# Mutating a nanobody against 6-carboxy-5,6,7,8-tetrahydropterin synthase

The target is 6-carboxy-5,6,7,8-tetrahydropterin synthase: MGMPFYSTKTYGHNIGLACVFRQPNADHSHCHLLHGYSLAFKFTFGCDELDNKNWAVDFGGLKPLKAWLEDKFDHKLALDFNDPHLEKFKELEVLDLAEIRMFDGVGAEMFAKHAFEFADELIREKTDGRCFVDSVECMEHGANSAIYNKR

The starting nanobody, numbered sequentially rather than by an antibody scheme: QVQLVESGGGLVQAGGSLRLSCAASGRTFSISAMGWFRRAPGKEREFVATITGNDRVIFYTDSVKGRFTISRDHAKNTVSLQMNSLRPEDTAVYYCAADFYGRLILRPDREHYWGQGTRVTVSA

Backbone model:
């Protein structure tokens, strides 16, 4: 592998991605209860060649990425497809007390993976394959985060 | 863009069965849930059934539980509604809907992709 350039874009906690979720299999932990964080995400992009402006990624072109993050996490109840209580959670959305987003896995590690998958497809498409996503970090708060890379 | 096309409607006697089908075409890999709604004459559209992309989360309206079964064929991008033990009150135009936002439920007052509908008439 050559010596790639990297650049980063951080969507900090101040963006206000207020997300509530639970770990349905964490029976002995408070994480099985609904809890919420203002999530933050850091994307690391890579390329072997800069463009004619000496950029890896044009950050002004990342509006679809921010929109995706907001659609998935901003004031959302994130639920695992395998959660045994989905019938009860459905009632919250029927009453307009929650806006639910379904994930195949919830939690910082899985949120980082889901964000990686969307961002990598977006960046490869926008740059005709010149750029890729190297990693995504999902931060719950200042002390806890998880990083996903596919390498 | 997704296009939804329903089929399988018709006239059936009470107690009979029908199978509705809805074929999705276009950008179908992003569909997170599909479902069925119906509109009886003089009434608003009501939720009938929904199935998520992993096929493991299925909801039915109470009046059809035990009689209707929703399923998906991912290879053909098709959702089906098997309707058994039909009653005259099941008479309606049935609409297929798809969601791309990862929602748990589909609602008639929300933005979804809709088919043109297929008519089901259940005679007494």
């Amino acid at each position: 592998m050559g010596m790639p350039f990297y650049s980063t874009k951080t969507y900090g906690h101040n963006i206000g991605l207020a997300c509530v979720f639970r770990q349905p299999n964490a029976d002995h932990s408070h994480c099985h209860l609904l809890h919420g964080y203002s999530l933050a995400f850091k994307f690391t992009f890579g390329c072997d060649e800069l463009d004619n402006k000496n950029w890896a990624v044009d950050f002004g072109g990342l509006k679809p990425l921010k929109a995706w993050l907001e659609d998935k996490f901003d004031h959302k109840l994130a639920l695992d497809f395998n959660d045994p209580h989905l019938e009860k959670f459905k009632e919250l959305e029927v009453l307009d007390l929650a806006e639910i987003r379904m994930f195949d896995g919830v939690g910082a590690e899985m949120f980082a993976k889901h964000a990686f998958e969307f961002a990598d497809e977006l960046i490869r498409e926008k740059t005709d394959g010149r750029c890729f996503v190297d990693s995504v970090e999902c931060m719950e708060h200042g002390a806890n985060s998880a990083i996903y890379n596919k390498r | 863009q997704v296009q939804l096309v329903e089929s399988g409607g018709g006239l059936v006697q009470a107690g009979g069965s029908l199978r509705l089908s809805c074929a999705a075409s276009g950008r179908t890999f992003s569909i997170s849930a599909m479902g069925w709604f119906r509109r009886a004459p003089g009434k608003e559209r009501e939720f009938v059934a929904t199935i998520t992309g992993n096929d493991r989360v299925i909801f039915y309206t109470d009046s059809v539980k035990g009689r209707f079964t929703i399923s998906r064929d991912h290879a053909k991008n098709t959702v089906s509604l098997q309707m058994n033990s039909l009653r005259p009150e099941d008479t309606a135009v049935y609409y297929c809907a798809a969601d791309f936002y990862g929602r748990l439920i589909l609602r008639p007052d929300r933005e979804h992709y809709w088919g043109q509908g297929t008519r089901v008439t259940v005679s007494a």

All structures and binding effects here are predictions from computer-built interfaces, not measurements.

## Mutant 1

Problem: Would mutating the binder's serine 32 to alanine, in CDR1, help or hurt the predicted interaction?

Solution: Help. Neither side chain has a stable contact with the target, so the benefit may be indirect. Elsewhere, binder Arg103 gains a salt bridge to target Glu99, and binder Tyr101 and Arg107 settle against target Asp71 and Asp96, respectively. Binder Asn54 leaves target Phe81. This mutant becomes the reference, the design on which further mutations are made and judged.

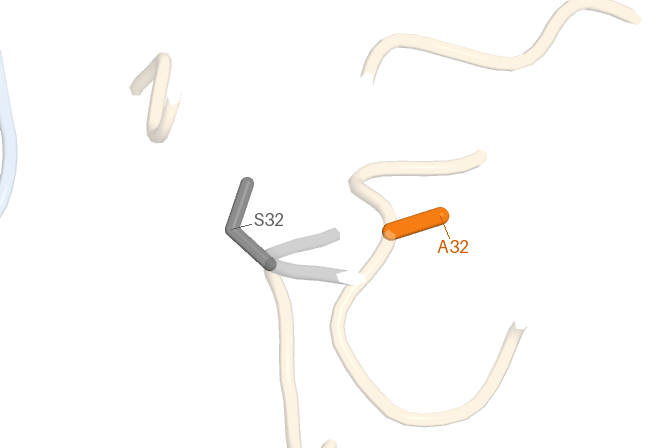
Serine 32 to alanine, with the old side chain gray and the new one orange; target residues, blue in close-ups, are too distant to appear. Throughout, dashed lines are the polar contacts of just the one model drawn; the text counts only contacts that most of the models share.

## Mutant 2

Problem: Does changing arginine 107 to lysine, in CDR3, reduce the binder's predicted affinity?

Solution: Yes, it seems to decrease. Lysine keeps the salt bridge to target Asp96, but packs against target Glu93 instead and hydrogen-bonds to its backbone. Binder Arg56 loses contacts with target Phe81 and Asp104, and binder Tyr101 leaves target Asp71. Positive charge alone appears insufficient, so arginine's reach and broad tip may matter.

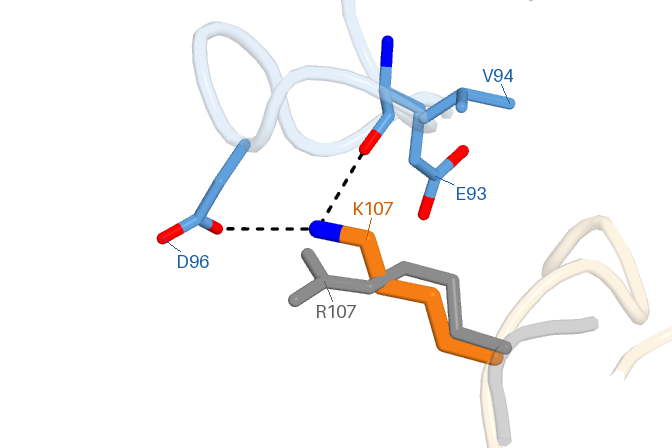
Arginine 107 to lysine, with target Glu93, Val94 and Asp96.

## Mutant 3

Problem: Is the effect of mutating CDR3 arginine 103 to glutamine on computed affinity positive, negative, or null?

Solution: Strongly negative. The arginine forms a salt bridge with target Glu99, despite lying near the like-charged target Arg101. Neutral glutamine cannot supply that pairing, but the mutant has no reliable modelled pose, so the cause is uncertain.

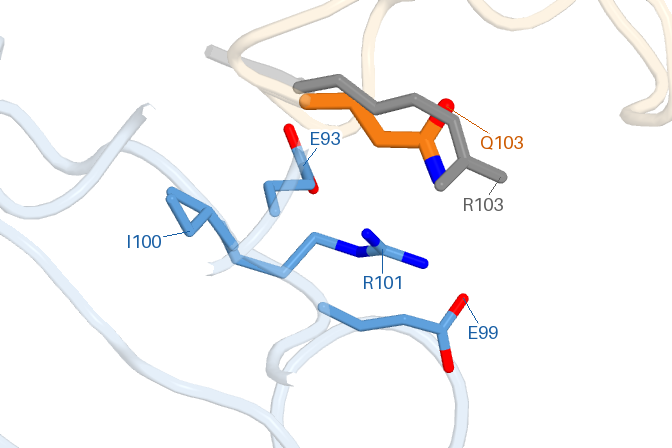
Arginine 103 to glutamine, with target Glu93, Glu99, Ile100 and Arg101.

## Mutant 4

Problem: Would changing the binder's arginine 103 to histidine help or hurt predicted binding?

Solution: Hurt, by a wide margin. Histidine is shorter and mostly uncharged, making it a plausibly poor partner for target Glu99. Again the binder cannot be placed with confidence, so its new contacts are unknown.

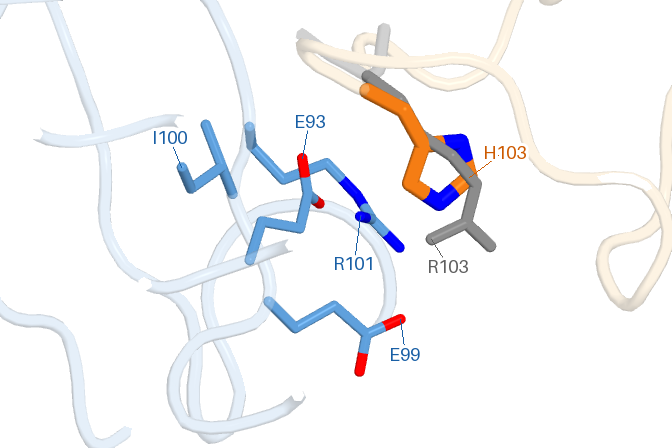
Arginine 103 to histidine, with target Glu93, Glu99, Ile100 and Arg101.

## Mutant 5

Problem: Does mutating leucine 104 to phenylalanine, in CDR3, reduce the binder's modelled affinity?

Solution: Yes, it seems to fall sharply. Leucine nestles against target Lys90, Ile100 and Met102, whose side chains offer a largely nonpolar surface. A bigger, rigid ring may not fit there, although no trustworthy pose emerges to confirm this.

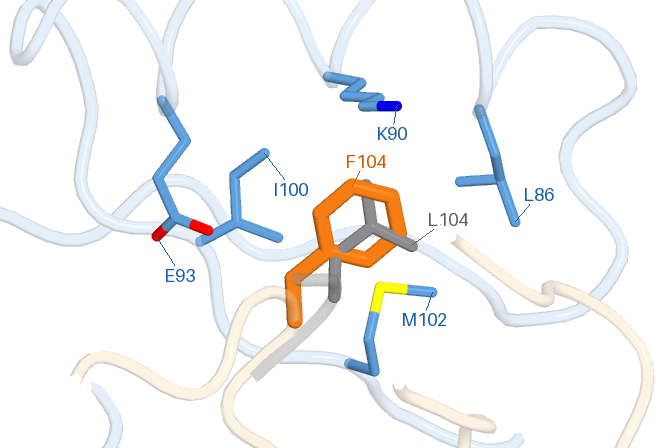
Leucine 104 to phenylalanine, with target Leu86, Lys90, Ile100 and Met102.

## Mutant 6

Problem: Is the predicted effect of changing CDR3 arginine 110 to glutamine positive, negative, or null?

Solution: Negative. The reference's arginine makes a salt bridge to Glu93 on a target helix. Losing that attraction is a likely explanation, though the mutant's placement is too uncertain to read.

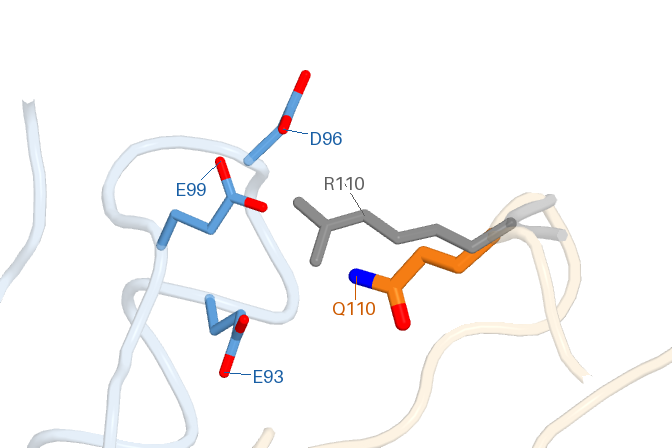
Arginine 110 to glutamine, overlaid on the reference pose, with target Glu93, Asp96 and Glu99.

## Mutant 7

Problem: Would mutating CDR3 tyrosine 101 to lysine help or hurt the modelled interaction?

Solution: Help. Tyrosine rests against target Asp71 and makes a backbone hydrogen bond to target Arg101. Lysine keeps both contacts, adding a salt bridge to Asp71 and a backbone hydrogen bond to target Lys72. These gains seem to outweigh the nearby positive charge of target Arg101 and the lost packing of binder Arg107 against target Asp96. Lys101 joins Ala32 in the reference.

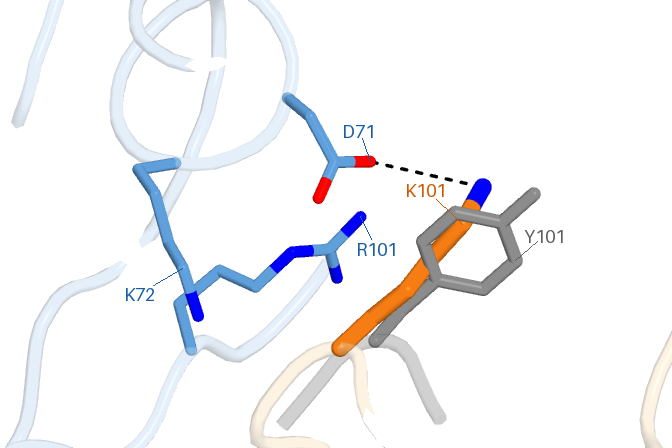
Tyrosine 101 to lysine, with target Asp71, Lys72 and Arg101.

## Mutant 8

Problem: With binder Lys101 in place, does changing arginine 103 to glutamine reduce the binder's predicted affinity?

Solution: No, it seems steady. Glutamine gives up the bridge to target Glu99 and only grazes target Ile100, Arg101 and Met102. Binder Lys101 loses its bridge to target Asp71 but gains packing against target Arg101, while binder Asn54 returns to target Phe81. New packing and less charge repulsion may offset the losses. The same mutation is very costly in mutant 3, so its effect depends on the surrounding sequence. The reference keeps Arg103.

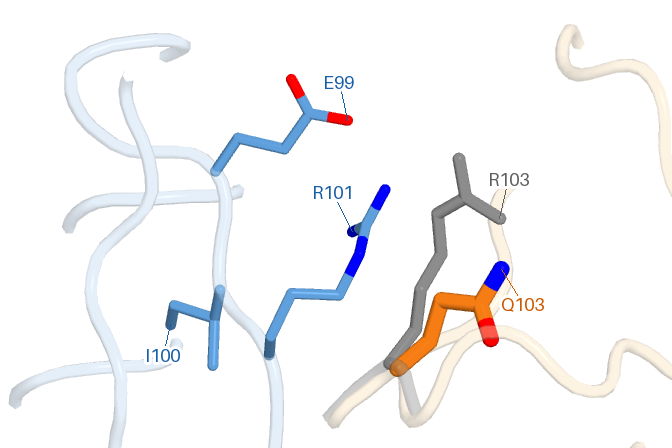
Arginine 103 to glutamine, with target Glu99, Ile100 and Arg101.

## Mutant 9

Problem: Is the effect of mutating the binder's leucine 104 to asparagine on computed affinity positive, negative, or null?

Solution: Strongly negative. Leucine sits among target Leu86, Lys90, Ile100 and Met102, and the mutant finds no dependable pose. A polar amide probably suits this greasy patch poorly. Together with the phenylalanine result, this suggests that both shape and hydrophobicity count.

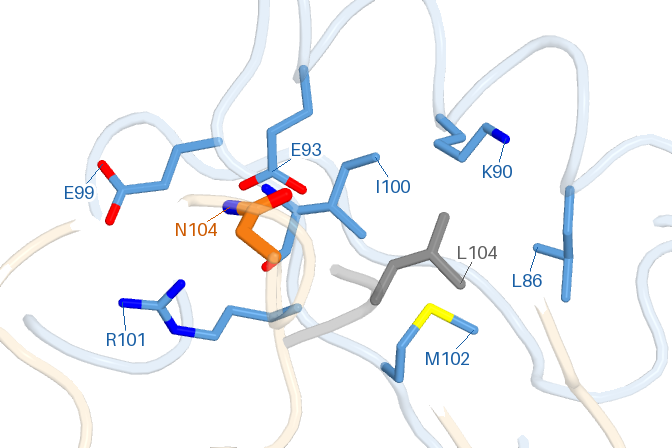
Leucine 104 to asparagine, overlaid on the reference pose, with target Leu86, Lys90, Ile100 and Met102.

## Mutant 10

Problem: Would changing CDR3 glycine 102 to asparagine help or hurt predicted binding?

Solution: Help. Glycine offers only a backbone-to-backbone hydrogen bond with Met102, in a target strand. Asparagine preserves it, adds hydrogen bonds to that residue's backbone and to target Lys72, and lies against target Lys72 and Arg101. Binder Lys101 and Arg107 also gain packing. A small polar side chain seems to use space that glycine leaves empty, and Asn102 enters the reference.

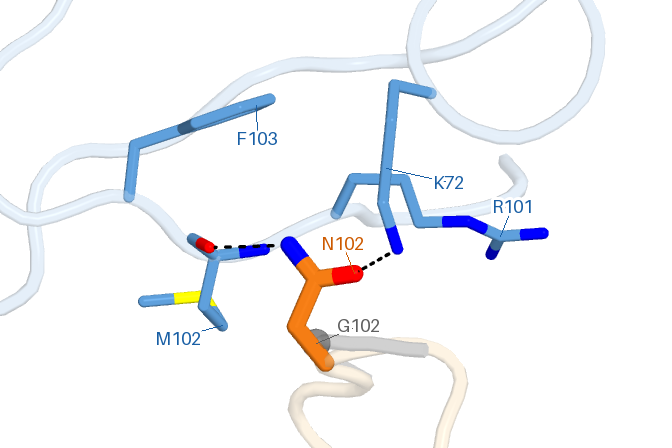
Glycine 102 to asparagine, with target Lys72, Arg101, Met102 and Phe103.

## Mutant 11

Problem: Does mutating phenylalanine 59 to tyrosine, in CDR2, reduce the binder's computed affinity?

Solution: Yes, it seems to decrease. Phenylalanine spans Leu86, Glu87 and Lys90 on a target helix, whereas tyrosine retains only Lys90. Binder Asn102 and Ile105 lose contacts too. The added hydroxyl may be hard to accommodate without shifting the ring.

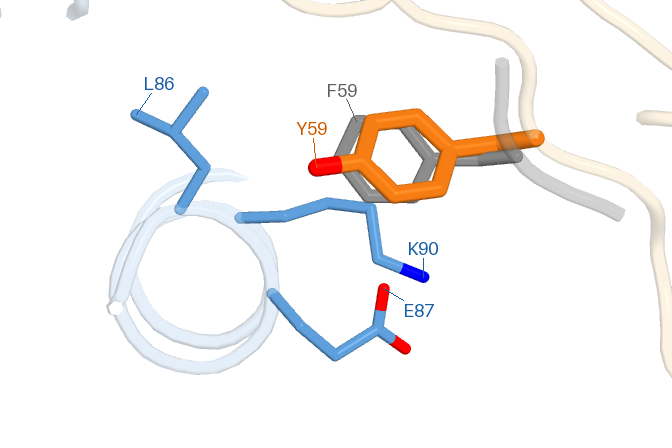
Phenylalanine 59 to tyrosine, with target Leu86, Glu87 and Lys90.

## Mutant 12

Problem: Is the predicted effect of changing the binder's arginine 103 to valine positive, negative, or null?

Solution: Negative. Valine loses the bridge to target Glu99 and merely brushes target Ile100, Arg101 and Met102. Binder Lys101 loses its bridge to target Asp71, although binder Arg110 gains one to target Asp96. Mutant 8 tolerates the same two losses, so the difference may lie in valine's branched, nonpolar shape or the reduced packing of binder Ile105 and Arg107 seen here.

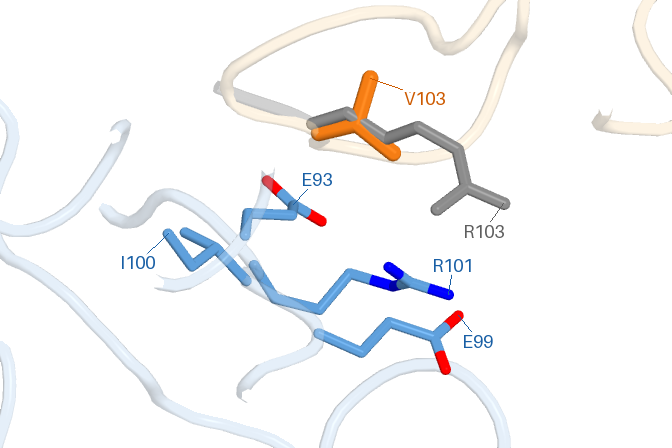
Arginine 103 to valine, with target Glu93, Glu99, Ile100 and Arg101.

## Mutant 13

Problem: Would mutating CDR3 isoleucine 105 to leucine help or hurt the modelled interaction?

Solution: Hurt. Isoleucine covers target Lys90, Glu93 and Val94, while leucine reaches only Lys90. Binder Asn102 also loses its contacts with target Lys72 and Arg101. Isoleucine and leucine are isomers, so the position of the branch probably governs the fit against this helix.

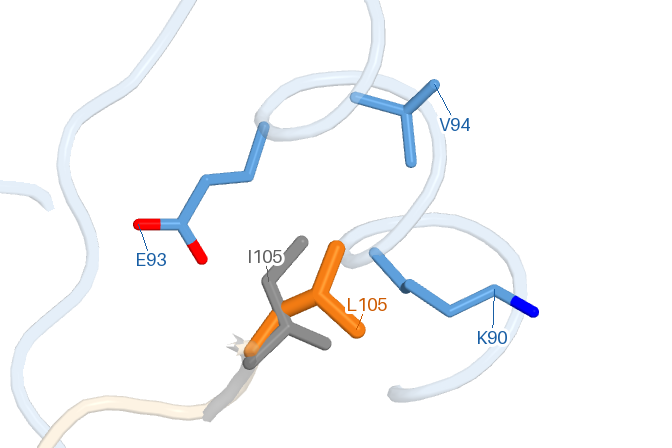
Isoleucine 105 to leucine, with target Lys90, Glu93 and Val94.

## Mutant 14

Problem: Does changing the binder's arginine 107 to glycine reduce its predicted affinity?

Solution: Yes, it seems to drop steeply. Arginine lies against target Glu93 and Asp96, hydrogen-bonding to the backbone of the former and forming a salt bridge with the latter. Glycine keeps none of this and may also loosen the loop. Binder Asn102 again parts from target Lys72 and Arg101.

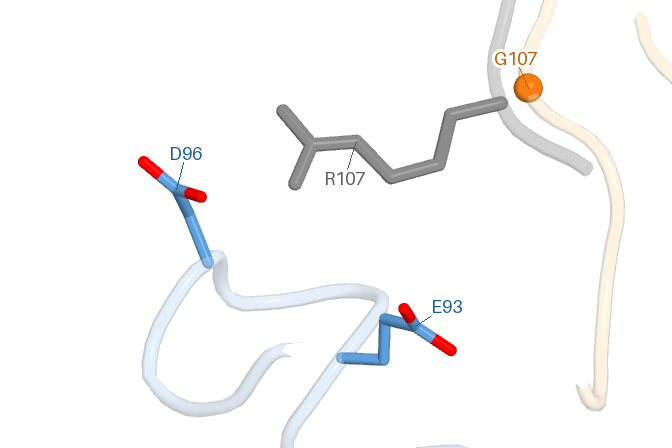
Arginine 107 to glycine, with target Glu93 and Asp96.

## Mutant 15

Problem: Is the effect of mutating CDR2 arginine 56 to isoleucine on computed affinity positive, negative, or null?

Solution: Strongly negative. Arginine engages the target's loops by packing against Phe81, hydrogen-bonding to Asn82 and forming a salt bridge with Asp104. Isoleucine only skims Phe81 and Asn82, presumably for lack of reach and a charged tip. Binder Asn54 picks up contact with target Phe81, while binder Asn102 loses target Lys72 and Arg101.

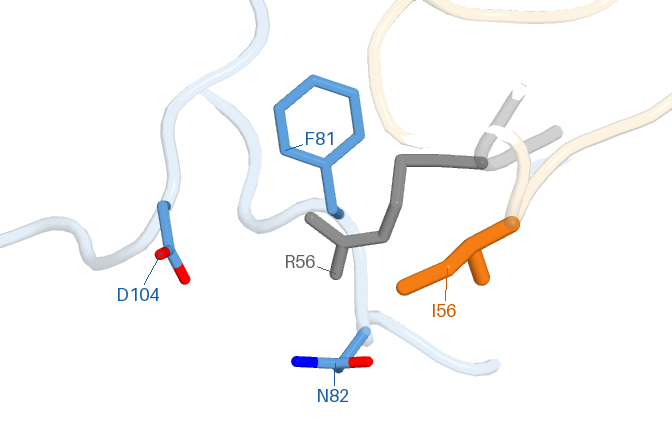
Arginine 56 to isoleucine, with target Phe81, Asn82 and Asp104.

## Mutant 16

Problem: Would changing the binder's arginine 107 to serine help or hurt predicted binding?

Solution: Hurt. Short, neutral serine makes no lasting contact with target Glu93 or Asp96, and binder Asn102 loses the same contacts as before. The penalty is smaller than with glycine, perhaps because serine leaves the backbone less flexible; the contacts do not distinguish them.

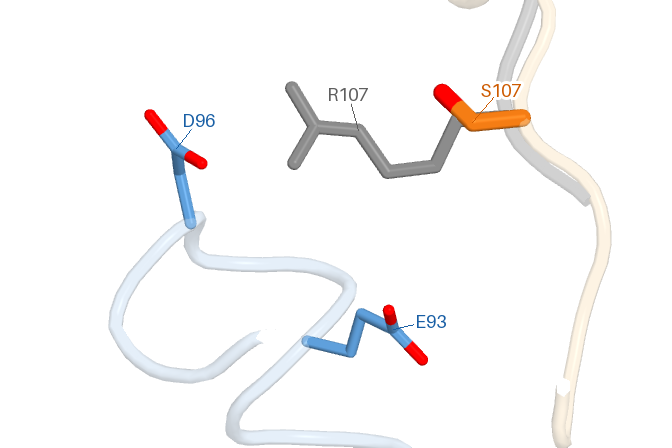
Arginine 107 to serine, with target Glu93 and Asp96.

## Mutant 17

Problem: Does mutating the binder's lysine 101 to arginine reduce its modelled affinity?

Solution: No, it seems steady. The new arginine still touches target Asp71 and keeps the backbone hydrogen bond to target Arg101, but loses the salt bridge to the former and packing against the latter. Binder Arg110 gains a bridge to target Asp96, which may compensate. Binder Asn102 loses target Lys72 and Arg101 here too, so that loss alone is unlikely to explain the earlier penalties. The reference keeps Lys101.

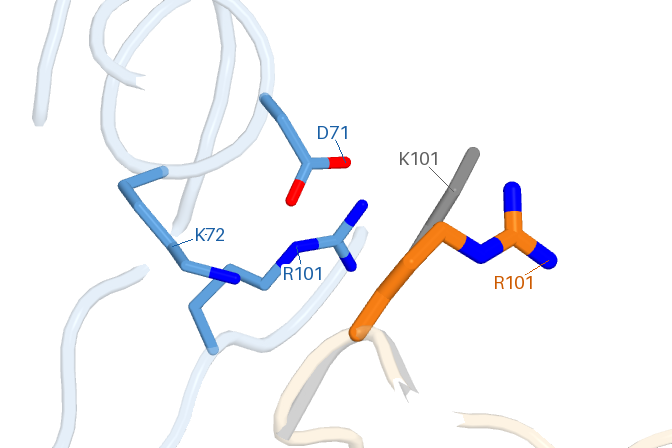
Binder lysine 101 to arginine, with target Asp71, Lys72 and Arg101.

## Mutant 18

Problem: Is the predicted effect of changing the binder's arginine 110 to asparagine positive, negative, or null?

Solution: Negative. Arginine leans on target Glu93 and pairs with its charge, whereas asparagine holds no consistent contact. Binder Asn102 also separates from target Lys72 and Arg101. As with glutamine at position 110, a neutral amide seems unable to replace a long, positive side chain.

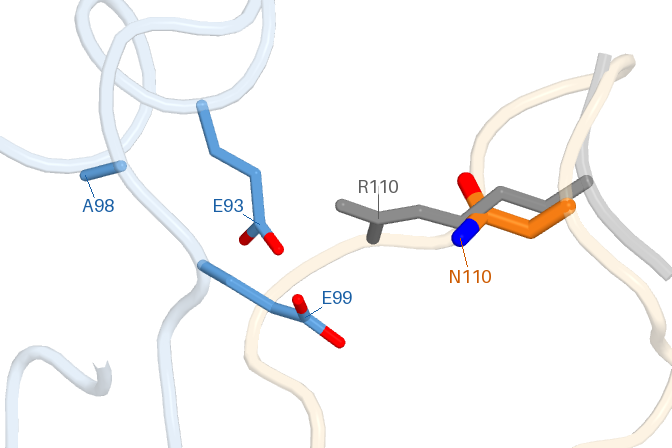
Arginine 110 to asparagine, with target Glu93, Ala98 and Glu99.

## What this target wants from a binder

The best design is mutant 10, which combines serine 32 to alanine, tyrosine 101 to lysine and glycine 102 to asparagine. It is predicted to bind far better than the start, and its interface is modelled with confidence.

Its sequence: QVQLVESGGGLVQAGGSLRLSCAASGRTFSIAAMGWFRRAPGKEREFVATITGNDRVIFYTDSVKGRFTISRDHAKNTVSLQMNSLRPEDTAVYYCAADFKNRLILRPDREHYWGQGTRVTVSA

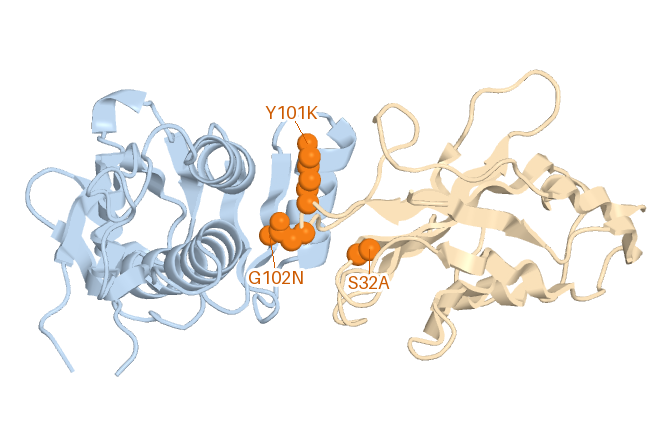
The final complex, with the target pale blue, the binder pale orange and the mutated side chains Ala32, Lys101 and Asn102 as orange spheres.

The predictions favor an interface carried by CDR3 and supported by CDR2, with closely fitted nonpolar side chains. Binder Leu104 sits between the target's helix and strand, while binder Phe59 and Ile105 lie along the helix around target Lys90.

They also favor long, positive side chains facing the target's acids: binder Arg56 for Asp104, Lys101 for Asp71, Arg103 for Glu99, Arg107 for Asp96 and Arg110 for Glu93. Arginine serves about equally at binder position 101, and glutamine at 103 is tolerated only in the mutant carrying Lys101. Binder position 102 benefits from asparagine's extra hydrogen bonds, and alanine is preferred at 32 without any steady contact of its own.

The changes to avoid, according to the predictions, are replacing the binder's arginines at 56, 107 or 110 with shorter side chains, putting histidine or valine at 103, and placing an aromatic ring or polar amide at 104. Even conservative swaps, such as tyrosine at 59, leucine at 105 or lysine at 107, are expected to weaken binding.